Shaping a minibinder against ribosomal protein eL38

The target is eL38, a protein of the large subunit of the eukaryotic ribosome. Its site combines strands rich in lysine and arginine with a greasy helical patch and nearby loops.

Target sequence: MRKCRAHFRFLRSGCGVLSKPNRSTVPRVSVTALQPRKIEEIKDFLLTARRKDAKSVKIKKNKDNVKFKVRCSRYLYTLVITDKEKAEKLKQSLPPGLAVKELK

Starting minibinder, 93 residues: PESEEMIKVQDLVSEFQDILDDFKQDIKKGSKGLRKKKKEFKKKFYSILKKIYALARKMPARERRAVYRAIREMRRNYNAAVAEGIAVIKKNQ

Predicted starting complex, target first:
Amino acid sequence: MRKCRAHFRFLRSGCGVLSKPNRSTVPRVSVTALQPRKIEEIKDFLLTARRKDAKSVKIKKNKDNVKFKVRCSRYLYTLVITDKEKAEKLKQSLPPGLAVKELK
Amino acid sequence: PESEEMIKVQDLVSEFQDILDDFKQDIKKGSKGLRKKKKEFKKKFYSILKKIYALARKMPARERRAVYRAIREMRRNYNAAVAEGIAVIKKNQ
Repeated sequence: MRKCRAHFRFLRSGCGVLSKPNRSTVPRVSVTALQPRKIEEIKDFLLTARRKDAKSVKIKKNKDNVKFKVRCSRYLYTLVITDKEKAEKLKQSLPPGLAVKELK
Repeated sequence: PESEEMIKVQDLVSEFQDILDDFKQDIKKGSKGLRKKKKEFKKKFYSILKKIYALARKMPARERRAVYRAIREMRRNYNAAVAEGIAVIKKNQ
């Protein structure tokens, strides 16, 4: 008599779950917890740096801008300044108890 | 509260954004030695990825899924920047 053939299982149709994610119910336009948190204004950066949970600031000087990064308990917040004079004034305005490190 | 590993990954993602922005600026300026800078960018990118994967192994599944999503986005941005760099290198030859 004839031998039985193996039946290939079609896994995708066997799942039976929603066949595609509903994009309107997934996080809409959300920032992931891991993306840098962008701060747009110097005053908002200073407010963030004065928070009790602010631990340190890192400064990265680039050719065309200066990045300030404040590490808080939950997030790292980043401000980008193109005016080097304003960046130097901001550096001098940081809370005195906050650890500051310049990145190379 | 965020795990220690997630905090370290956040800092590594920020470091990737720095090297990405640096390479994009090199492209925009048409910097000499753009091929060498592309090699350095690749080396830094994969060094950062190695560190992120090592941290991800220590995480519970929920956190690890978020990390893999971030890696996918980092890879997309890396690939787009490299493609732009290659186009500029060819245009300048």

The binder lays its first helix across the site. Its D11, D18, D21 and D22 form salt bridges with the target's R71, K69, K67 and K60, while its M6, V9 and Q10 rest on target L34. All structures and binding effects here, however plausible, are computed rather than measured.

If Q10R/A66M is made, the binder is predicted to bind worse. At position 10, arginine keeps glutamine's hydrogen bonds to the target backbone at A33 and R74 and adds packing on Y75, but loses the bond to R71, plausibly because two positive side chains make poor partners. Binder M66 reaches target V29, while binder V9 slips off target L34. The starting design stays.

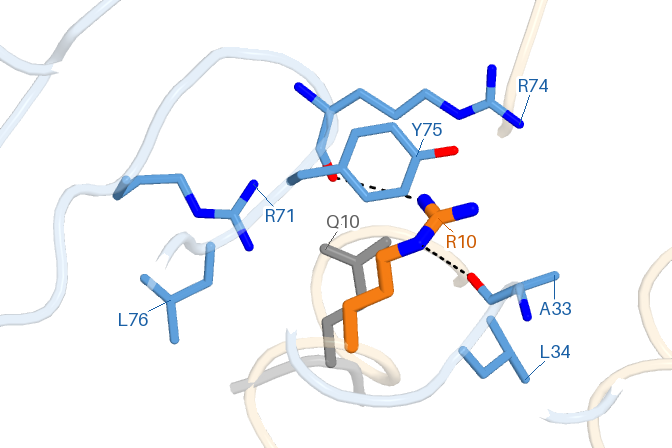
Q10R beside target A33, L34, R71 and R74, with the old side chain gray, the new one orange and target residues blue. Dashes in these pictures mark polar contacts in a single prediction; a bond that most other predictions lack is treated as absent in the text.

E2P/R69L seems favorable to predicted binding. Near the binder's tip, P2 trades a salt bridge with target R74 for packing against it. In the third helix, R69 had no lasting contact, whereas leucine settles on target V31. Pairing two hydrophobic side chains while removing a positive charge near a basic target may help, though either change could be responsible. This becomes the best design so far.

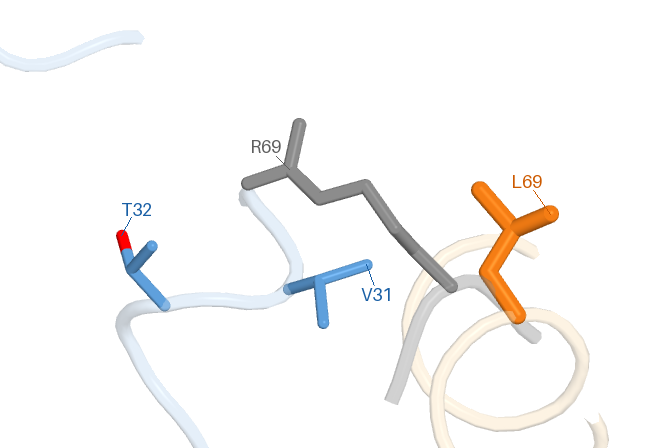
R69L with target V31 and T32.

With Q10L/E63Y, the binder is expected to bind far less readily. No reliable pose emerges, so only the old contacts offer clues. Binder E63 merely grazed target V29, but Q10 made several hydrogen bonds that a leucine side chain cannot, making it the likelier cause.

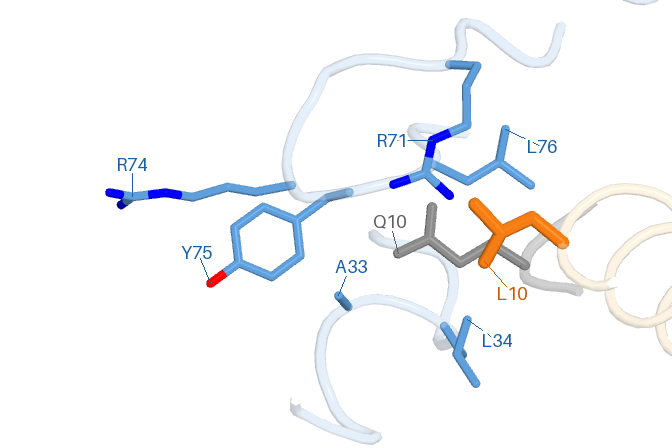
Q10L with target A33, L34, R71 and R74.

Make K29H/E63L/A70L, and the model says the binder will bind better. Binder A70 only brushed target L34, while the longer leucine lies across V31, L34 and Q35, apparently filling space over the greasy patch. Binder H29 replaces a salt bridge to target D64 with a hydrogen bond and packs on target K63; binder L63 has no steady partner. Binder Q10 also gains contacts with target Q35, Y75 and the L76 backbone. The credit cannot be divided, and all three changes carry forward.

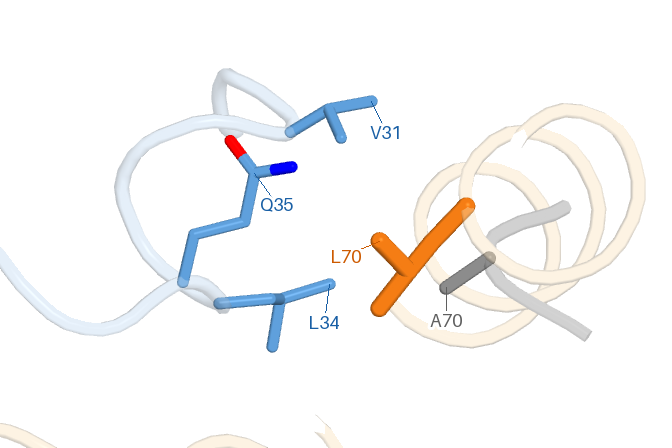
A70L with target V31, L34 and Q35.

V13M/K43R appears inconsequential for predicted binding. Binder V13 packs on target P36, whereas methionine only skims P36 and L34, so its extra length seems to buy nothing. Position 43, in the second helix, holds no target contact with either side chain. Neither change is kept.

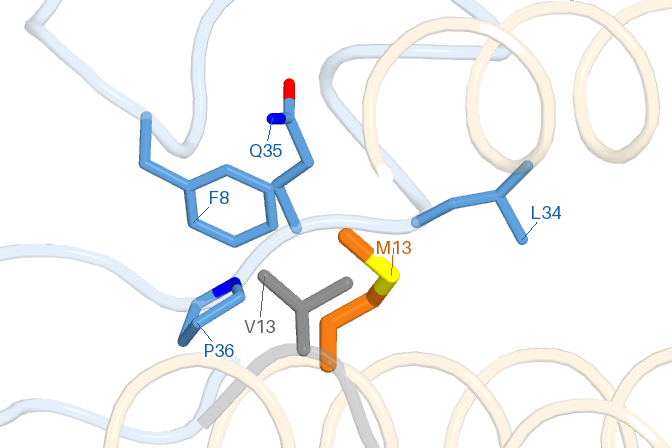
V13M with target L34, Q35 and P36.

Given D21I/L63D/E73V, the binder is predicted to bind less readily. Binder I21 gives up a salt bridge with target K67 for a glancing touch on N62, and binder Q10 loses its packing on target Q35. Neither D63 nor V73 in the binder finds a partner. The missing charge pair may contribute, but the three changes cannot be separated.

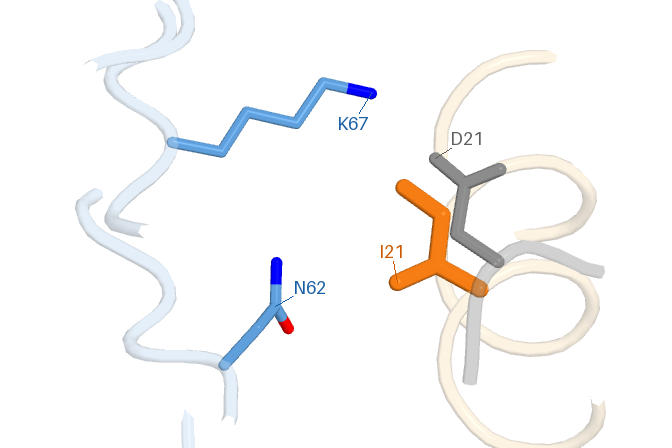
D21I with target N62 and K67.

If V9K/D18Y/D22W goes in, modelled binding is far worse. The candidate has no dependable pose. It puts a charge where binder V9 met hydrophobic target L34, and puts bulky rings in place of two aspartates that paired with target K60, K67 and K69. Any of these could be costly.

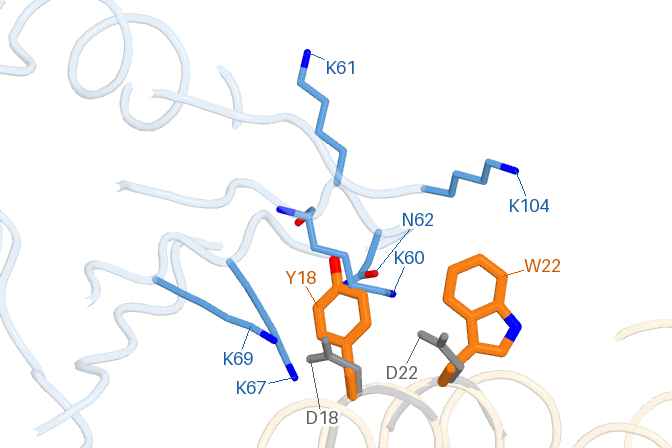
D18Y and D22W laid onto the earlier design's pose, near target K60, K67 and K69.

D21M/L63Y seems to make little difference to predicted binding. Binder M21 loses the salt bridge to target K67, but Y63 now packs on target V29 and L34. The pose shifts, adding hydrogen bonds to target K63 and D64 and taking binder M6 off target L34. The bridge from D21 therefore looks dispensable, at least when other contacts can compensate. The best design so far is unchanged.

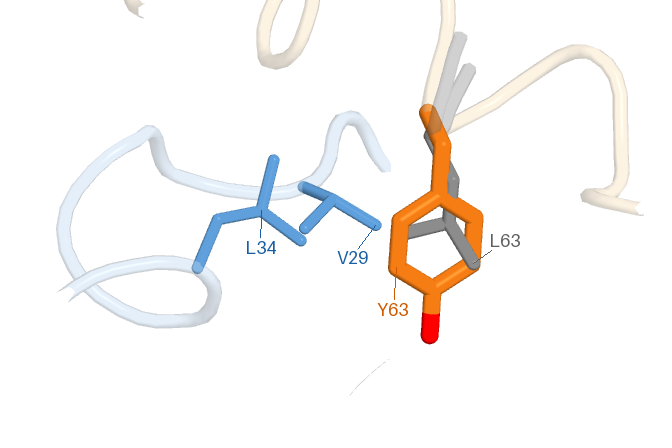
L63Y with target V29 and L34, the old binder laid onto the new pose.

Carrying Q25T/A66M/L70I, the binder is expected to bind about as before. Binder residue 25 switches its packing from target D64 to K63, M66 reaches target V31, and I70 holds V31 and L34 but lets go of Q35. These look like even trades, and none is kept. Methionine's acceptability at 66 here also points toward Q10R as the trouble in the first candidate.

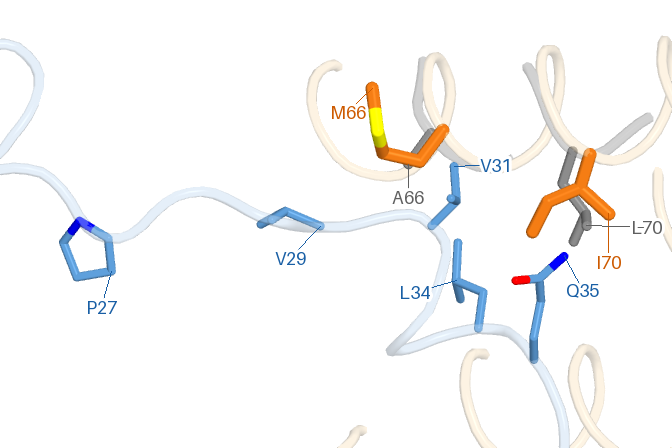
L70I and A66M with target V29, V31, L34 and Q35.

If P1M/V67I is made, the binder should bind about equally well in the model. Its first residue still only skims the target loop around R74, and isoleucine at binder position 67 packs on target L34 just as valine did. Nearby, binder R62 gains packing on target V29, but binder R65 approaches the like charge of target R28. Both changes are dropped.

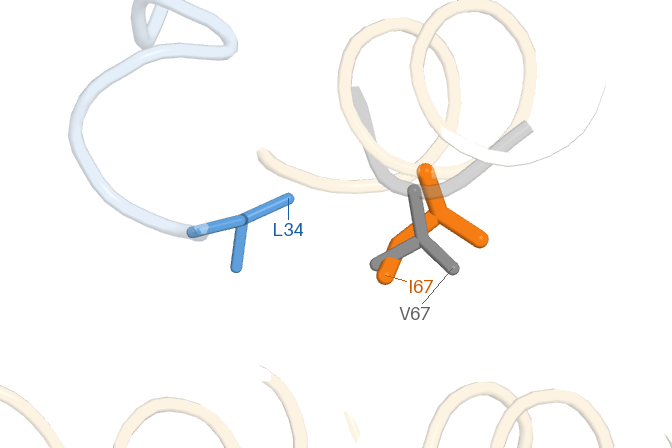
V67I with target L34, the old binder laid onto the new pose.

V13F/D18I/L70R looks strongly unfavorable to predicted binding. The model cannot place this candidate with confidence. Binder position 13 gains a large ring where valine met target P36, position 18 loses the charge that held target K67 and K69, and position 70 brings a charge to the hydrophobic V31 and L34. All three are plausible culprits.

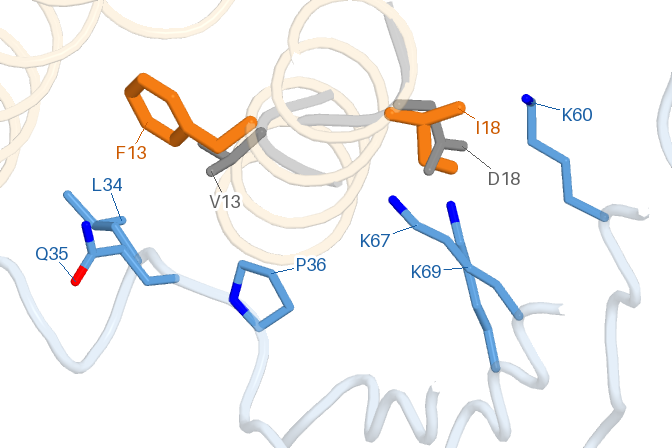
D18I and V13F laid onto the earlier design's pose, near target P36, K60, K67 and K69.

With D11A/D18E/R65S, the binder is computed to bind far less readily. Again there is no trustworthy pose. Binder R65 only grazed target P27, so suspicion falls on the acids. Alanine cannot keep D11's salt bridge to target R71, and glutamate at 18 preserves the charge but may reach too far for the target's lysines.

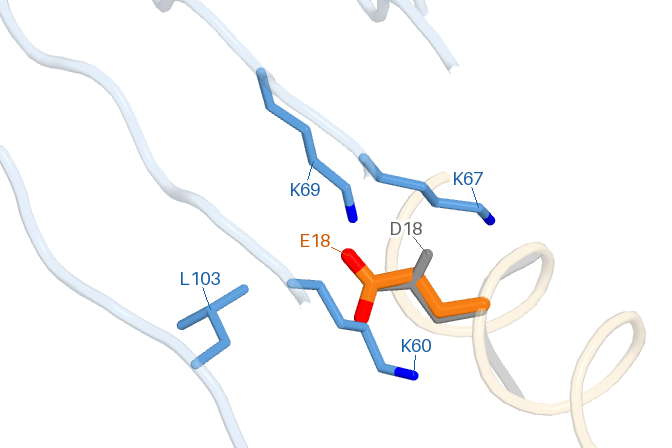
D18E laid onto the earlier design's pose, near target K60, K67 and K69.

Make I7L/A66L, and the binder is predicted to bind about equally well. Binder L7 engages target R71, which isoleucine only brushed, and L66 spreads over target V29, S30 and V31. However, binder L69 loses V31, suggesting that these third-helix neighbors compete for one small surface. The changes are set aside.

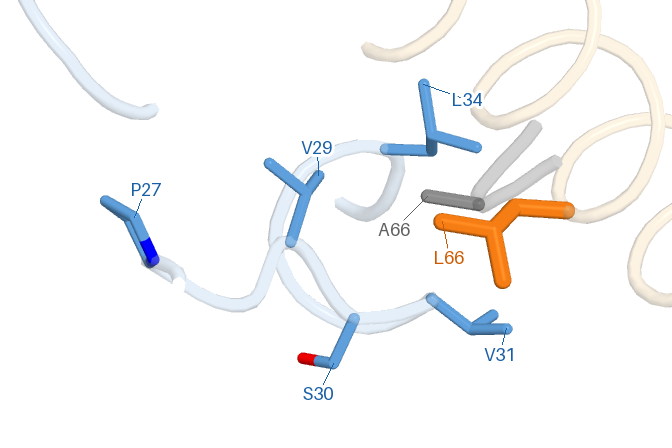
A66L with target V29, S30 and V31.

Q10L/D11W seems highly unfavorable to modelled binding. Binder L10 retains only its packing on target L34, losing all of glutamine's hydrogen bonds. W11 exchanges the salt bridge to target R71 for packing on K58, K69, R71 and L76. The pose shifts, and binder P2, V9 and L70 each lose a contact. Broad packing apparently cannot replace these well-matched polar interactions.

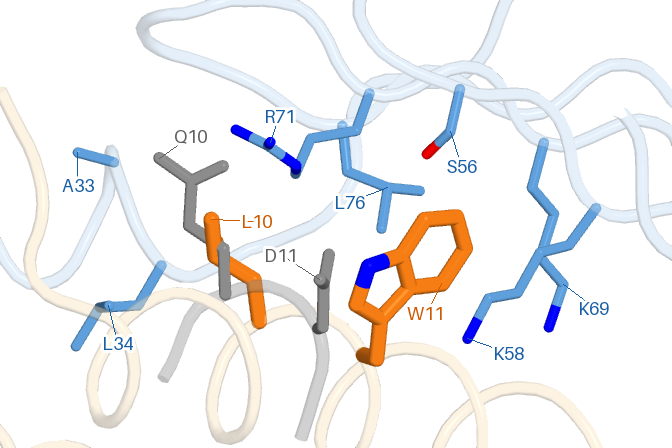
Q10L and D11W with target L34, K58, K69, R71 and L76.

Bearing P1E/D18G/L70I, the binder is expected to bind much less readily. Binder E1 only grazes target R74, and I70 behaves as it did when tolerated earlier. G18 is the main suspect: it loses the salt bridges to target K67 and K69, and glycine tends to loosen a helix. Binder Q10 also loses its hold on target Q35 and L76.

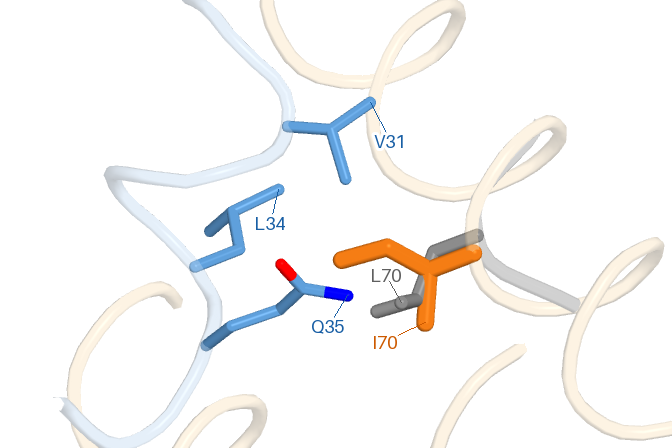
L70I with target V31, L34 and Q35.

If Q10M/D21N/H29A is made, the prediction is much weaker binding. No convincing pose is found. Methionine is similar in size to binder Q10 but lacks its hydrogen-bonding amide. N21 removes the charge facing target K67, and A29 is likely too short to reach target K63 and D64. Since a neutral residue at 21 was tolerated once, position 10 is the stronger suspect, though 29 may matter too.

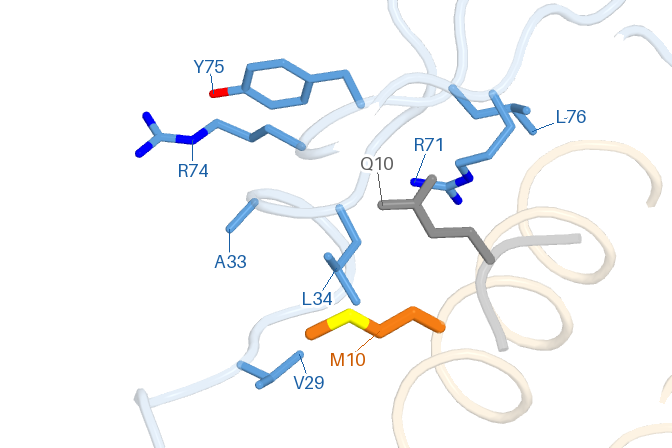
Q10M with target A33, L34, R71 and R74.

Q17L/E73H appears to leave predicted binding about where it was. Binder residue 17 lightly touches target P36 and K67 whether it is glutamine or leucine, and H73 loses only a faint contact with target Q35. Both seem peripheral, and neither change is kept.

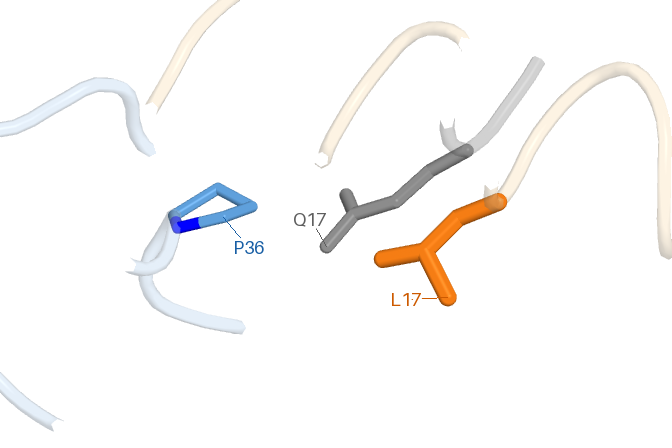
Q17L with target P36.

The best design overall carries E2P/K29H/E63L/R69L/A70L. It is predicted to bind far better than the start, with a confidently modelled interface.

Final sequence: PPSEEMIKVQDLVSEFQDILDDFKQDIKHGSKGLRKKKKEFKKKFYSILKKIYALARKMPARLRRAVYLLIREMRRNYNAAVAEGIAVIKKNQ

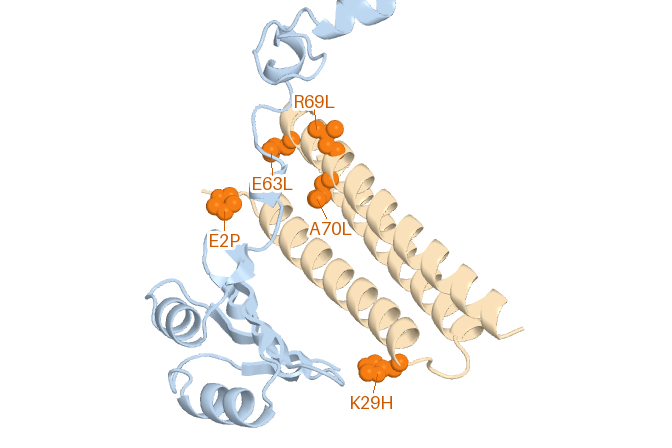
The final complex, with the target pale blue, the binder pale orange and side chains that differ from the start as orange spheres.

The predictions favor a binder with a polar first helix matched to the target's basic strands. Glutamine at binder position 10 bonds to target R71 and the backbone of A33, R74 and L76, while aspartates at 11 and 18 pair with R71, K67 and K69. Every candidate altering one of these three positions fares worse, although always alongside other changes. Binder S14, D21, D22 and H29 extend the polar contacts, with D21 apparently negotiable.

The predictions also favor medium-sized hydrophobic side chains over target V31, L34 and P36, supplied by binder M6, V9, V13, V67, L69 and L70, with P2 resting on target R74. Isoleucine is tolerated at 67 and 70, while extra bulk at 63 or 66 brings no clear gain. They argue against putting positive charges at binder positions 9, 10 or 70, removing the acids that face the strands, or trading glutamine's hydrogen bonds for hydrophobic contact.